Engineer: The target is a DUF6318 domain-containing protein from Arthrobacter: MNIPVPEKPALADENSVEGLEAFTEWWFELLNYAQATNDFEPLWAVTDKGCKTCTNFEDFVQASYSDEGWIAGGDVKVQSFDSTLEPTVDGTIDSYVSTTQAALTVYGQKGAPKEYFDAYSEPRVGLAISAHESGTWRMYDYGDITVSND

The starting minibinder is: GKSYFERFLEALSKVEDKISPRMERRLEIVFKRIEEIMKRKGIKPSEEELDKLIEELIERNLFFKAPPKR

Co-folded model of the target and the binder:
């Protein structure tokens, strides 16, 4: 059964806070799609190859799908978004994104569970690094900058 | 001894192929803010507590997901 590629929101190309928010939320939909299908083409089409966190994620997903395996769950959901659109010294834009994630199970041959990852329902803070280029947004990097006081 | 920031940089260097230079700069800024907060609140972690804090910050950036648990 084919899962459809998440549709790009019309607003996602606008060079505005609202546009960047729409692009970023859609980017996570593409990431969730890649996790569910092992099809990274839509994600990479809007993501810079220098995003090492993205490469590490791709490596995990590809390993999980090897030997007739698959992933269930694990959707990342954007809870809040904040950006000033102020360019950094290299011309990119920092955005602060809070996310939660559903529990994830890696299944192996004949549906044997191989690995389990807990959900996180307390939001974590991500830093998305983007730029608006030739009428569209591009994700350059993403990382977790959550600070714990525990 | 080594400063907190020097310990952070040392740990970060061990995974330099897994984190982009752009993100490394951001994590350095985040860590300096953590140091500033600790100084203002008079918090002085043990070496073990500091190492755990550093490891957790870096580890979350090697992989998107929540830490694995059984």
């Amino acid at each position: 059964m084919n899962i459809p590629v998440p549709e790009k929101p019309a607003l996602a190309d606008e060079n505005s806070v609202e546009g960047l928010e729409a692009f970023t939320e859609w980017w996570f939909e593409l990431l969730n799609y890649a996790q569910a299908t092992n099809d990274f083409e839509p994600l990479w089409a809007v993501t810079d190859k220098g995003c090492k966190t993205c490469t590490n994620f791709e490596d995990f997903v590809q390993a999980s799908y090897s030997d007739e395996g698959w992933i269930a769950g694990g959707d990342v959901k954007v809870q809040s978004f904040d950006s000033t659109l102020e360019p950094t010294v290299d011309g990119t834009i920092d955005s602060y994104v809070s996310t939660t994630q559903a529990a994830l199970t890696v299944y192996g041959q004949k549906g044997a569970p191989k690995e389990y990852f807990d959900a996180y329902s307390e939001p974590r803070v991500g830093l998305a690094i983007s730029a608006h280029e030739s009428g569209t947004w591009r994700m350059y990097d993403y990382g977790d900058i959550t600070v714990s006081n525990d | 001894g080594k400063s907190y920031f020097e310990r952070f940089l040392e740990a970060l260097s061990k995974v330099e192929d897994k984190i982009s230079p752009r993100m490394e700069r951001r994590l350095e800024i985040v860590f300096k803010r953590i140091e500033e907060i600790m100084k203002r609140k008079g918090i002085k972690p043990s070496e073990e507590e500091l190492d755990k804090l550093i490891e957790e910050l870096i580890e979350r950036n090697l992989f998107f997901k929540a830490p694995p648990k059984r």

Analyst: Nothing here is measured; every structure and every effect on binding is a model's prediction.

Engineer: What do Ile19→Thr, Ser20→Ile and Lys69→Pro do to the binder?

Analyst: It is predicted to bind much more weakly, with no reliable placement on the target. Of these loop residues, Ile19 and Lys69 only graze the target, while Ser20 hydrogen-bonds to its Asp141. Isoleucine has no hydroxyl for that bond, which may contribute.

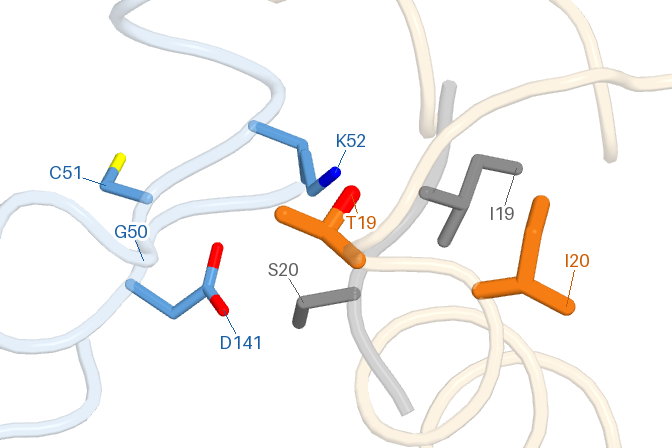
Ser20→Ile and Ile19→Thr near target Lys52 and Asp141, with old side chains gray, new ones orange and target residues blue. Here and below, any dashes link polar atoms that lie close in one sampled model; some don't hold up in repeat predictions, and the text doesn't count them.

Engineer: And Lys18→Asp with Ile19→Val, in the first of those loops?

Analyst: That is expected to be a weaker binder, again without a dependable pose. Lys18 bonds to target Asn56 through its backbone, which aspartate also has, and Ile19 just brushes target Lys52, so the contacts offer little explanation.

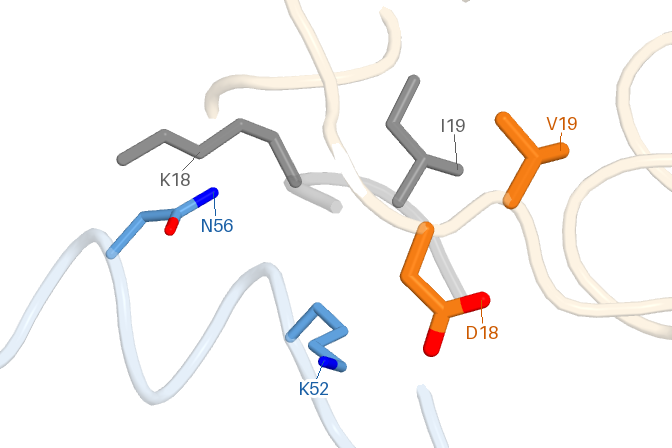
Lys18→Asp and Ile19→Val beside target Lys52 and Asn56.

Engineer: What about Arg22→Ser and Arg26→Val in helix 2?

Analyst: The variant is predicted to bind more weakly. The arginines form salt bridges with target Asp90 and Asp94, respectively, and both lie against its Ile129. The short, neutral replacements lose all of that, and the binder shifts, putting Ser22 against target Asp141 and Val26 against target Leu127 and Gly143.

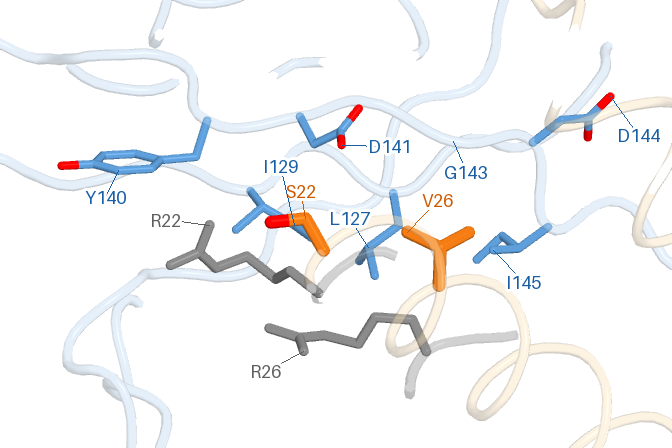
Arg22→Ser and Arg26→Val near target Leu127, Ile129 and Asp141.

Engineer: Suppose the trial is Arg22→Leu, Ile37→Glu and Lys65→Asn.

Analyst: This is expected to be a stronger binder, and it becomes the working design. Leu22 gives up the salt bridge but still covers target Ile129 and Tyr140, while the binder's Arg26 gains bonds to target Asp90 and Thr88. In the tail loop, Asn65 loses lysine's contacts with target Gly74 and Leu104, but its amide hydrogen-bonds to both Gln35 and Gln101 there. Position 37 has no steady contact either way, and no single mutation can take the credit.

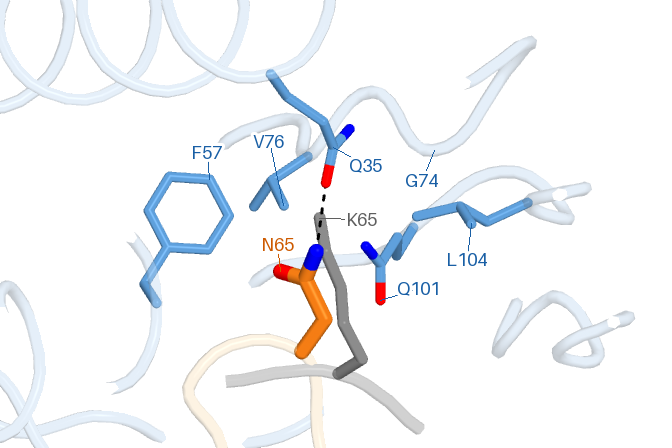
Lys65→Asn among target Gln35, Phe57 and Gln101.

Engineer: How does that design fare with Asp17→Lys and Arg60→Asn?

Analyst: It is predicted to bind more weakly. Loop position 17 stays peripheral. In helix 3, Asn60 still touches target Asp144 but lacks arginine's hydrogen bond to the target's Thr146 backbone, perhaps being too short. The pose shifts, also costing bonds to target Asn56 and Gln35.

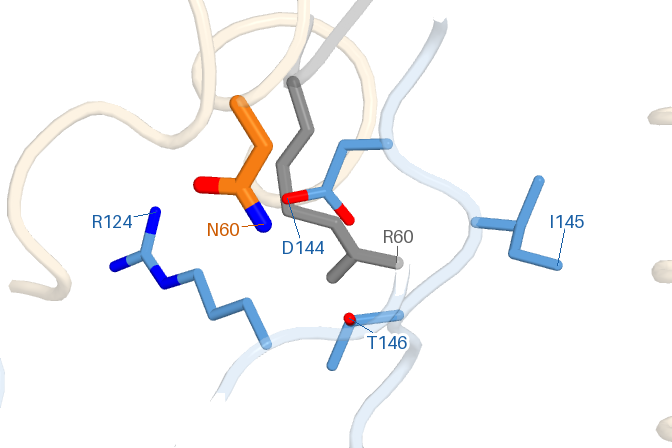
Arg60→Asn beside target Asp144 and Thr146.

Engineer: What happens with Asp17→Leu and Arg26→Gly?

Analyst: A much weaker binder is expected, with no convincing pose. Arg26 bonds to target Thr88, Thr92, Asp90 and Asp94 while resting on its Leu127 and Ile129. Glycine can do none of this and tends to loosen helices, making it the likelier cause.

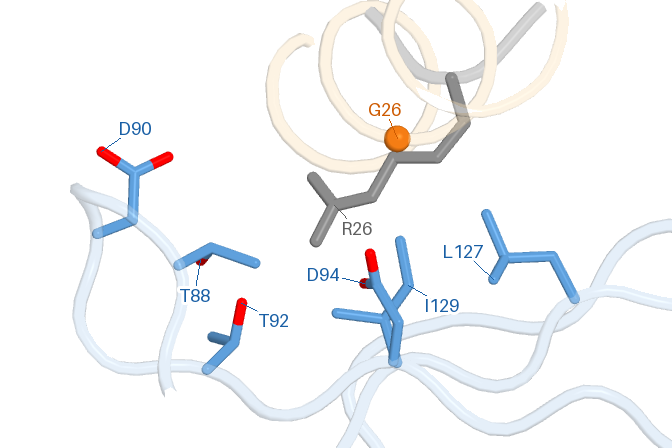
Arg26→Gly facing target Thr88, Asp90, Thr92 and Asp94.

Engineer: And restoring arginine with Leu22→Arg, alongside Ala66→Met?

Analyst: Predicted binding is about unchanged, so the working design stays. Arg22 regains the salt bridge to target Asp90, but Arg26 loses its own. In the tail, Met66 reaches target Phe60, Leu104 and Phe117, while neighbouring Asn65 loses both bonds to the target's glutamines. Gains and losses may cancel.

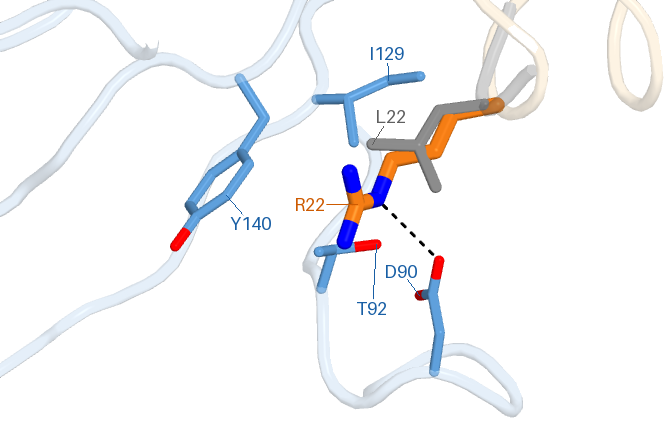
Leu22→Arg near target Asp90, Ile129 and Tyr140.

Engineer: What of Lys18→Tyr with Arg26→Leu?

Analyst: The design is predicted to bind far more weakly and finds no reliable pose. Leucine suits helices and could cover target Leu127, but cannot bond to the nearby aspartates and threonines. That suggests position 26 needs more than bulk, though Tyr18 may share the blame.

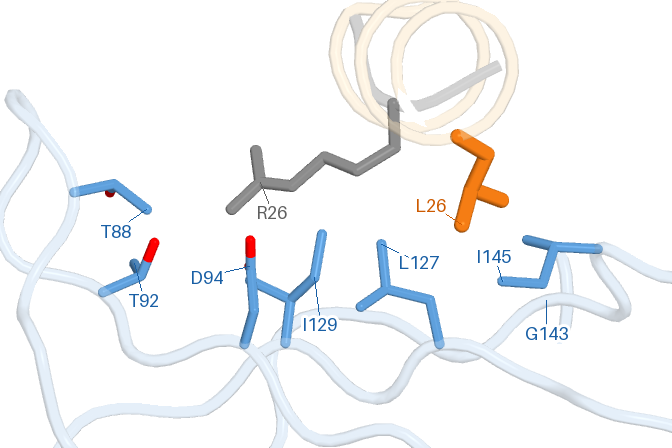
Arg26→Leu near target Asp94, Leu127 and Ile129.

Engineer: How about Asp17→Gln and, in helix 3, Leu57→Thr?

Analyst: That is expected to be a much weaker binder, with its placement uncertain. Asp17 only skims target Lys52, and Leu57 target Asp144, so lost contacts explain little. Threonine, polar and branched near the backbone, might unsettle the helix.

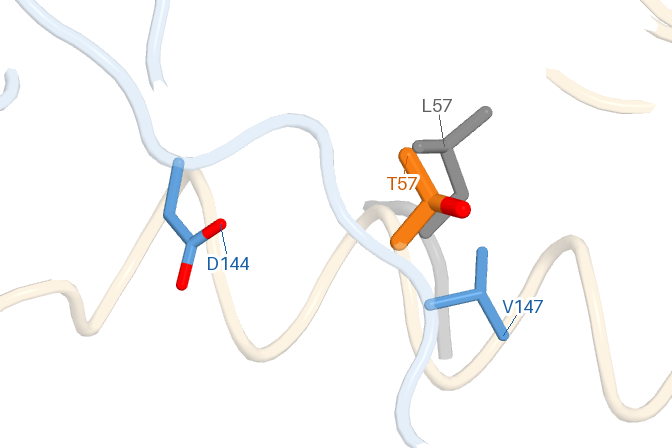
Leu57→Thr near target Asp144 and Val147.

Engineer: And Ile19→Arg with Phe64→His?

Analyst: It is predicted to bind much more weakly, without a credible pose. Phe64, in the tail loop, nestles among target Trp27, Leu31, Thr53, Phe57 and Tyr142. Smaller, polar histidine probably suits that largely hydrophobic pocket poorly, although Arg19 could also matter.

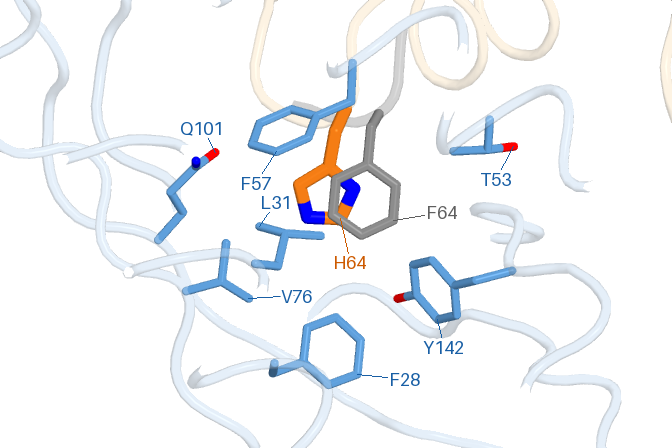
Phe64→His among target Leu31, Phe57 and Tyr142.

Engineer: What if Phe64→Asn comes with Asp17→Trp?

Analyst: The result is expected to be a weaker binder. Asn64 hydrogen-bonds to target Gln35 but gives up the pocket contacts, and Asn65 loses its bond to that glutamine. Trp17 leans on target Asn56, and helix 2 gains some packing, apparently too little to replace a buried ring.

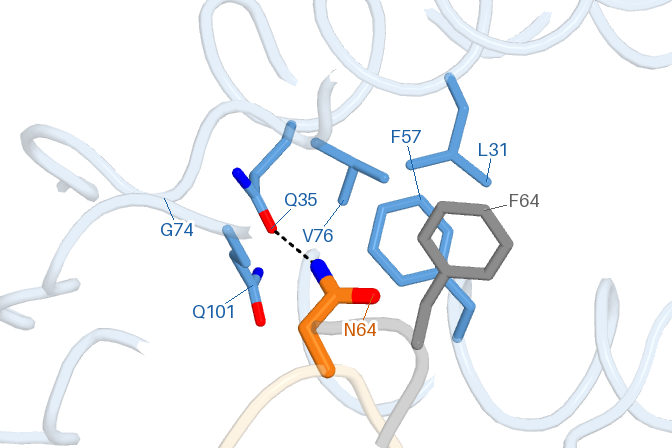
Phe64→Asn near target Leu31, Gln35 and Phe57.

Engineer: What comes of Val30→Ile and Leu57→Phe?

Analyst: The pair is predicted to bind more tightly and is carried forward. Ile30, in helix 2, keeps valine's contact with target Ile145, and the binder's new Phe57 now meets the same residue from helix 3. Larger nonpolar side chains plausibly bury it better.

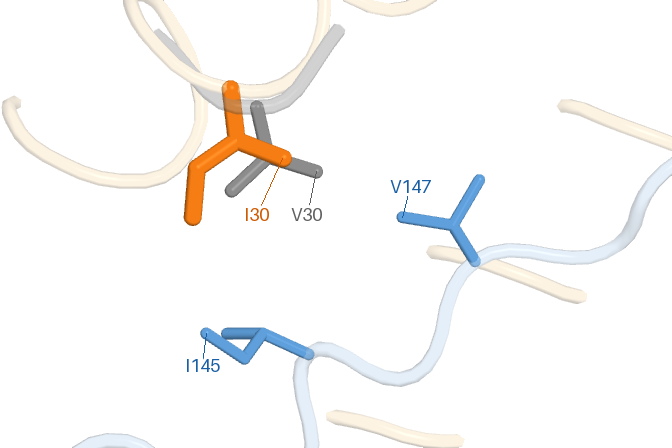
Val30→Ile beside target Ile145 and Val147.

Engineer: Then Asp17→Glu with Arg25→Leu?

Analyst: A far weaker binder is expected. Glu17 has no steady contact. In helix 2, Arg25 forms a salt bridge with target Asp90, whereas leucine only brushes that loop. Those small contact changes don't readily account for so large a drop.

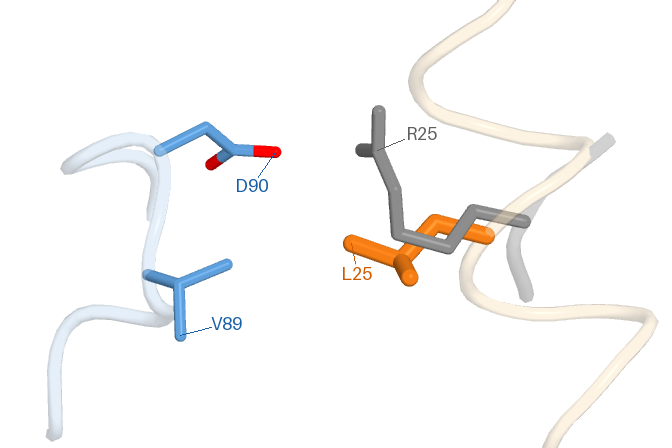
Arg25→Leu beside target Val89 and Asp90.

Engineer: And Arg25→Tyr, Leu27→Met and Arg60→Lys together?

Analyst: Predicted binding stays about level, and none is kept. Tyr25 trades the salt bridge for packing on target Val89, so that bridge seems dispensable. Met27 loses a marginal touch on target Ile145. Lys60, long and positive like arginine, preserves the contacts with target Asp144 and Thr146.

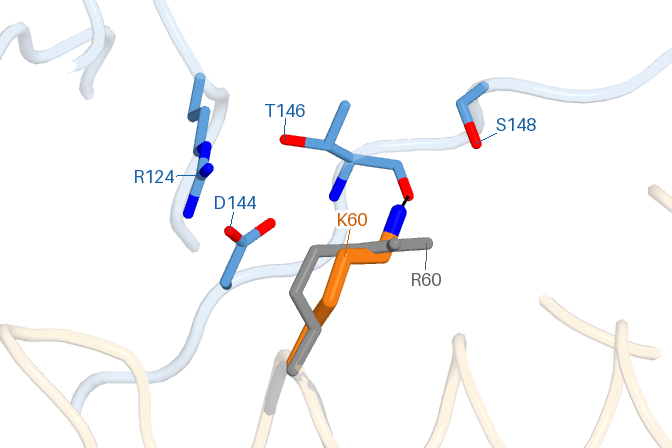
Arg60→Lys near target Asp144 and Thr146.

Engineer: What do Glu28→Lys and Ile34→Leu do in helix 2?

Analyst: This variant is expected to be a stronger binder and becomes the working design. Position 28 has no lasting target contact, and Leu34 rests on target Val147 as isoleucine does. The binder's Arg25 gains contacts with target Thr88 and Val89. Leucine's greater liking for helices may help, but the cause is unclear.

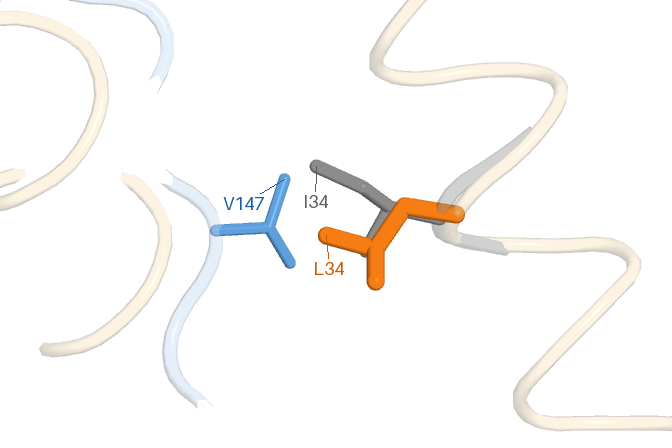
Ile34→Leu against target Val147.

Engineer: How do Arg26→Val, Asn65→Glu and Pro67→Ile fare?

Analyst: The design is predicted to bind much more weakly, with no trustworthy pose. Valine cannot sustain Arg26's polar network, glutamate cannot donate hydrogen bonds to the target's glutamines as Asn65 can, and Pro67 no longer stiffens the tail against target Phe117. Any of these could contribute.

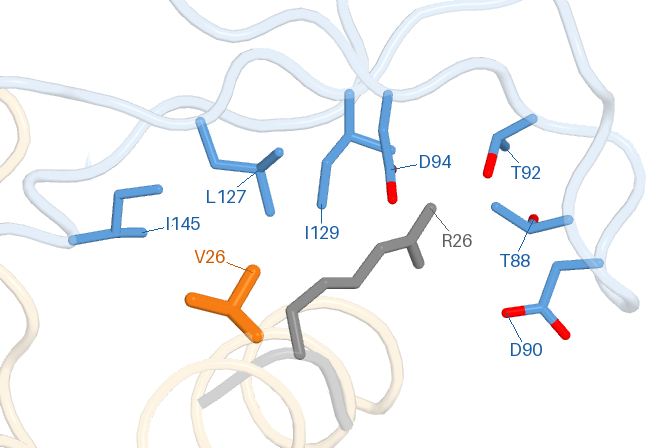
Arg26→Val facing target Asp90, Asp94 and Leu127.

Engineer: And Asp17→Arg with the binder's Phe57→Gln?

Analyst: It is expected to be a weaker binder, so neither is kept. Arg17 touches target Asn56. Gln57 hydrogen-bonds to target Asp144 and Val147 but leaves its Ile145, and the binder's Leu34 loses target Val147. New polar bonds apparently don't repay lost nonpolar packing here.

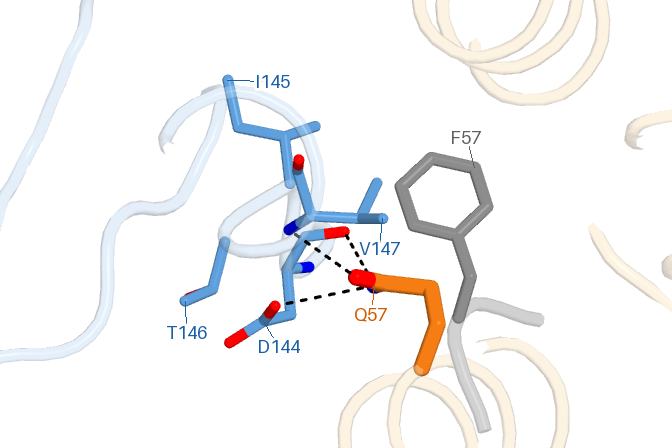
Phe57→Gln along target Asp144, Ile145 and Val147.

Engineer: Which design is best overall?

Analyst: The one carrying Arg22→Leu, Glu28→Lys, Val30→Ile, Ile34→Leu, Ile37→Glu, Leu57→Phe and Lys65→Asn, predicted to bind much more tightly than the start: GKSYFERFLEALSKVEDKISPLMERRLKIIFKRLEEEMKRKGIKPSEEELDKLIEEFIERNLFFNAPPKR

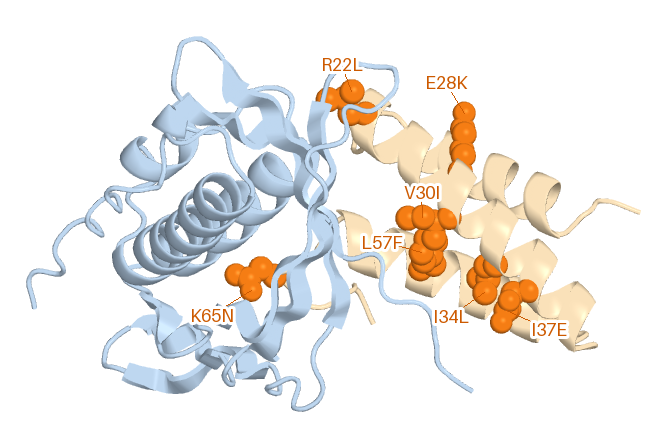
The final complex, with the target pale blue, the binder pale orange and side chains that differ from the start as orange spheres.

Engineer: So what does this target want from a binder?

Analyst: The predictions favor Arg26 reaching the target's Asp90, Asp94, Thr88 and Thr92, and Phe64 filling the pocket around its Leu31, Phe57 and Tyr142. They favor sizeable nonpolar side chains at binder positions 30, 34 and 57, covering target Ile145 and Val147. Binder position 60 suits arginine or lysine beside target Asp144, Asn65 suits the target's Gln35 and Gln101, and Ser20 supplies a hydroxyl to its Asp141. Binder position 22 accepts leucine or arginine over target Ile129 and Tyr140.

They disfavor uncharged replacements for the binder's Arg26 and polar ones at its positions 57 and 64. Every trial altering binder residues 17 to 20 also fares worse, despite that loop's sparse contacts. Since mutations always come in groups, each of these preferences is an inference.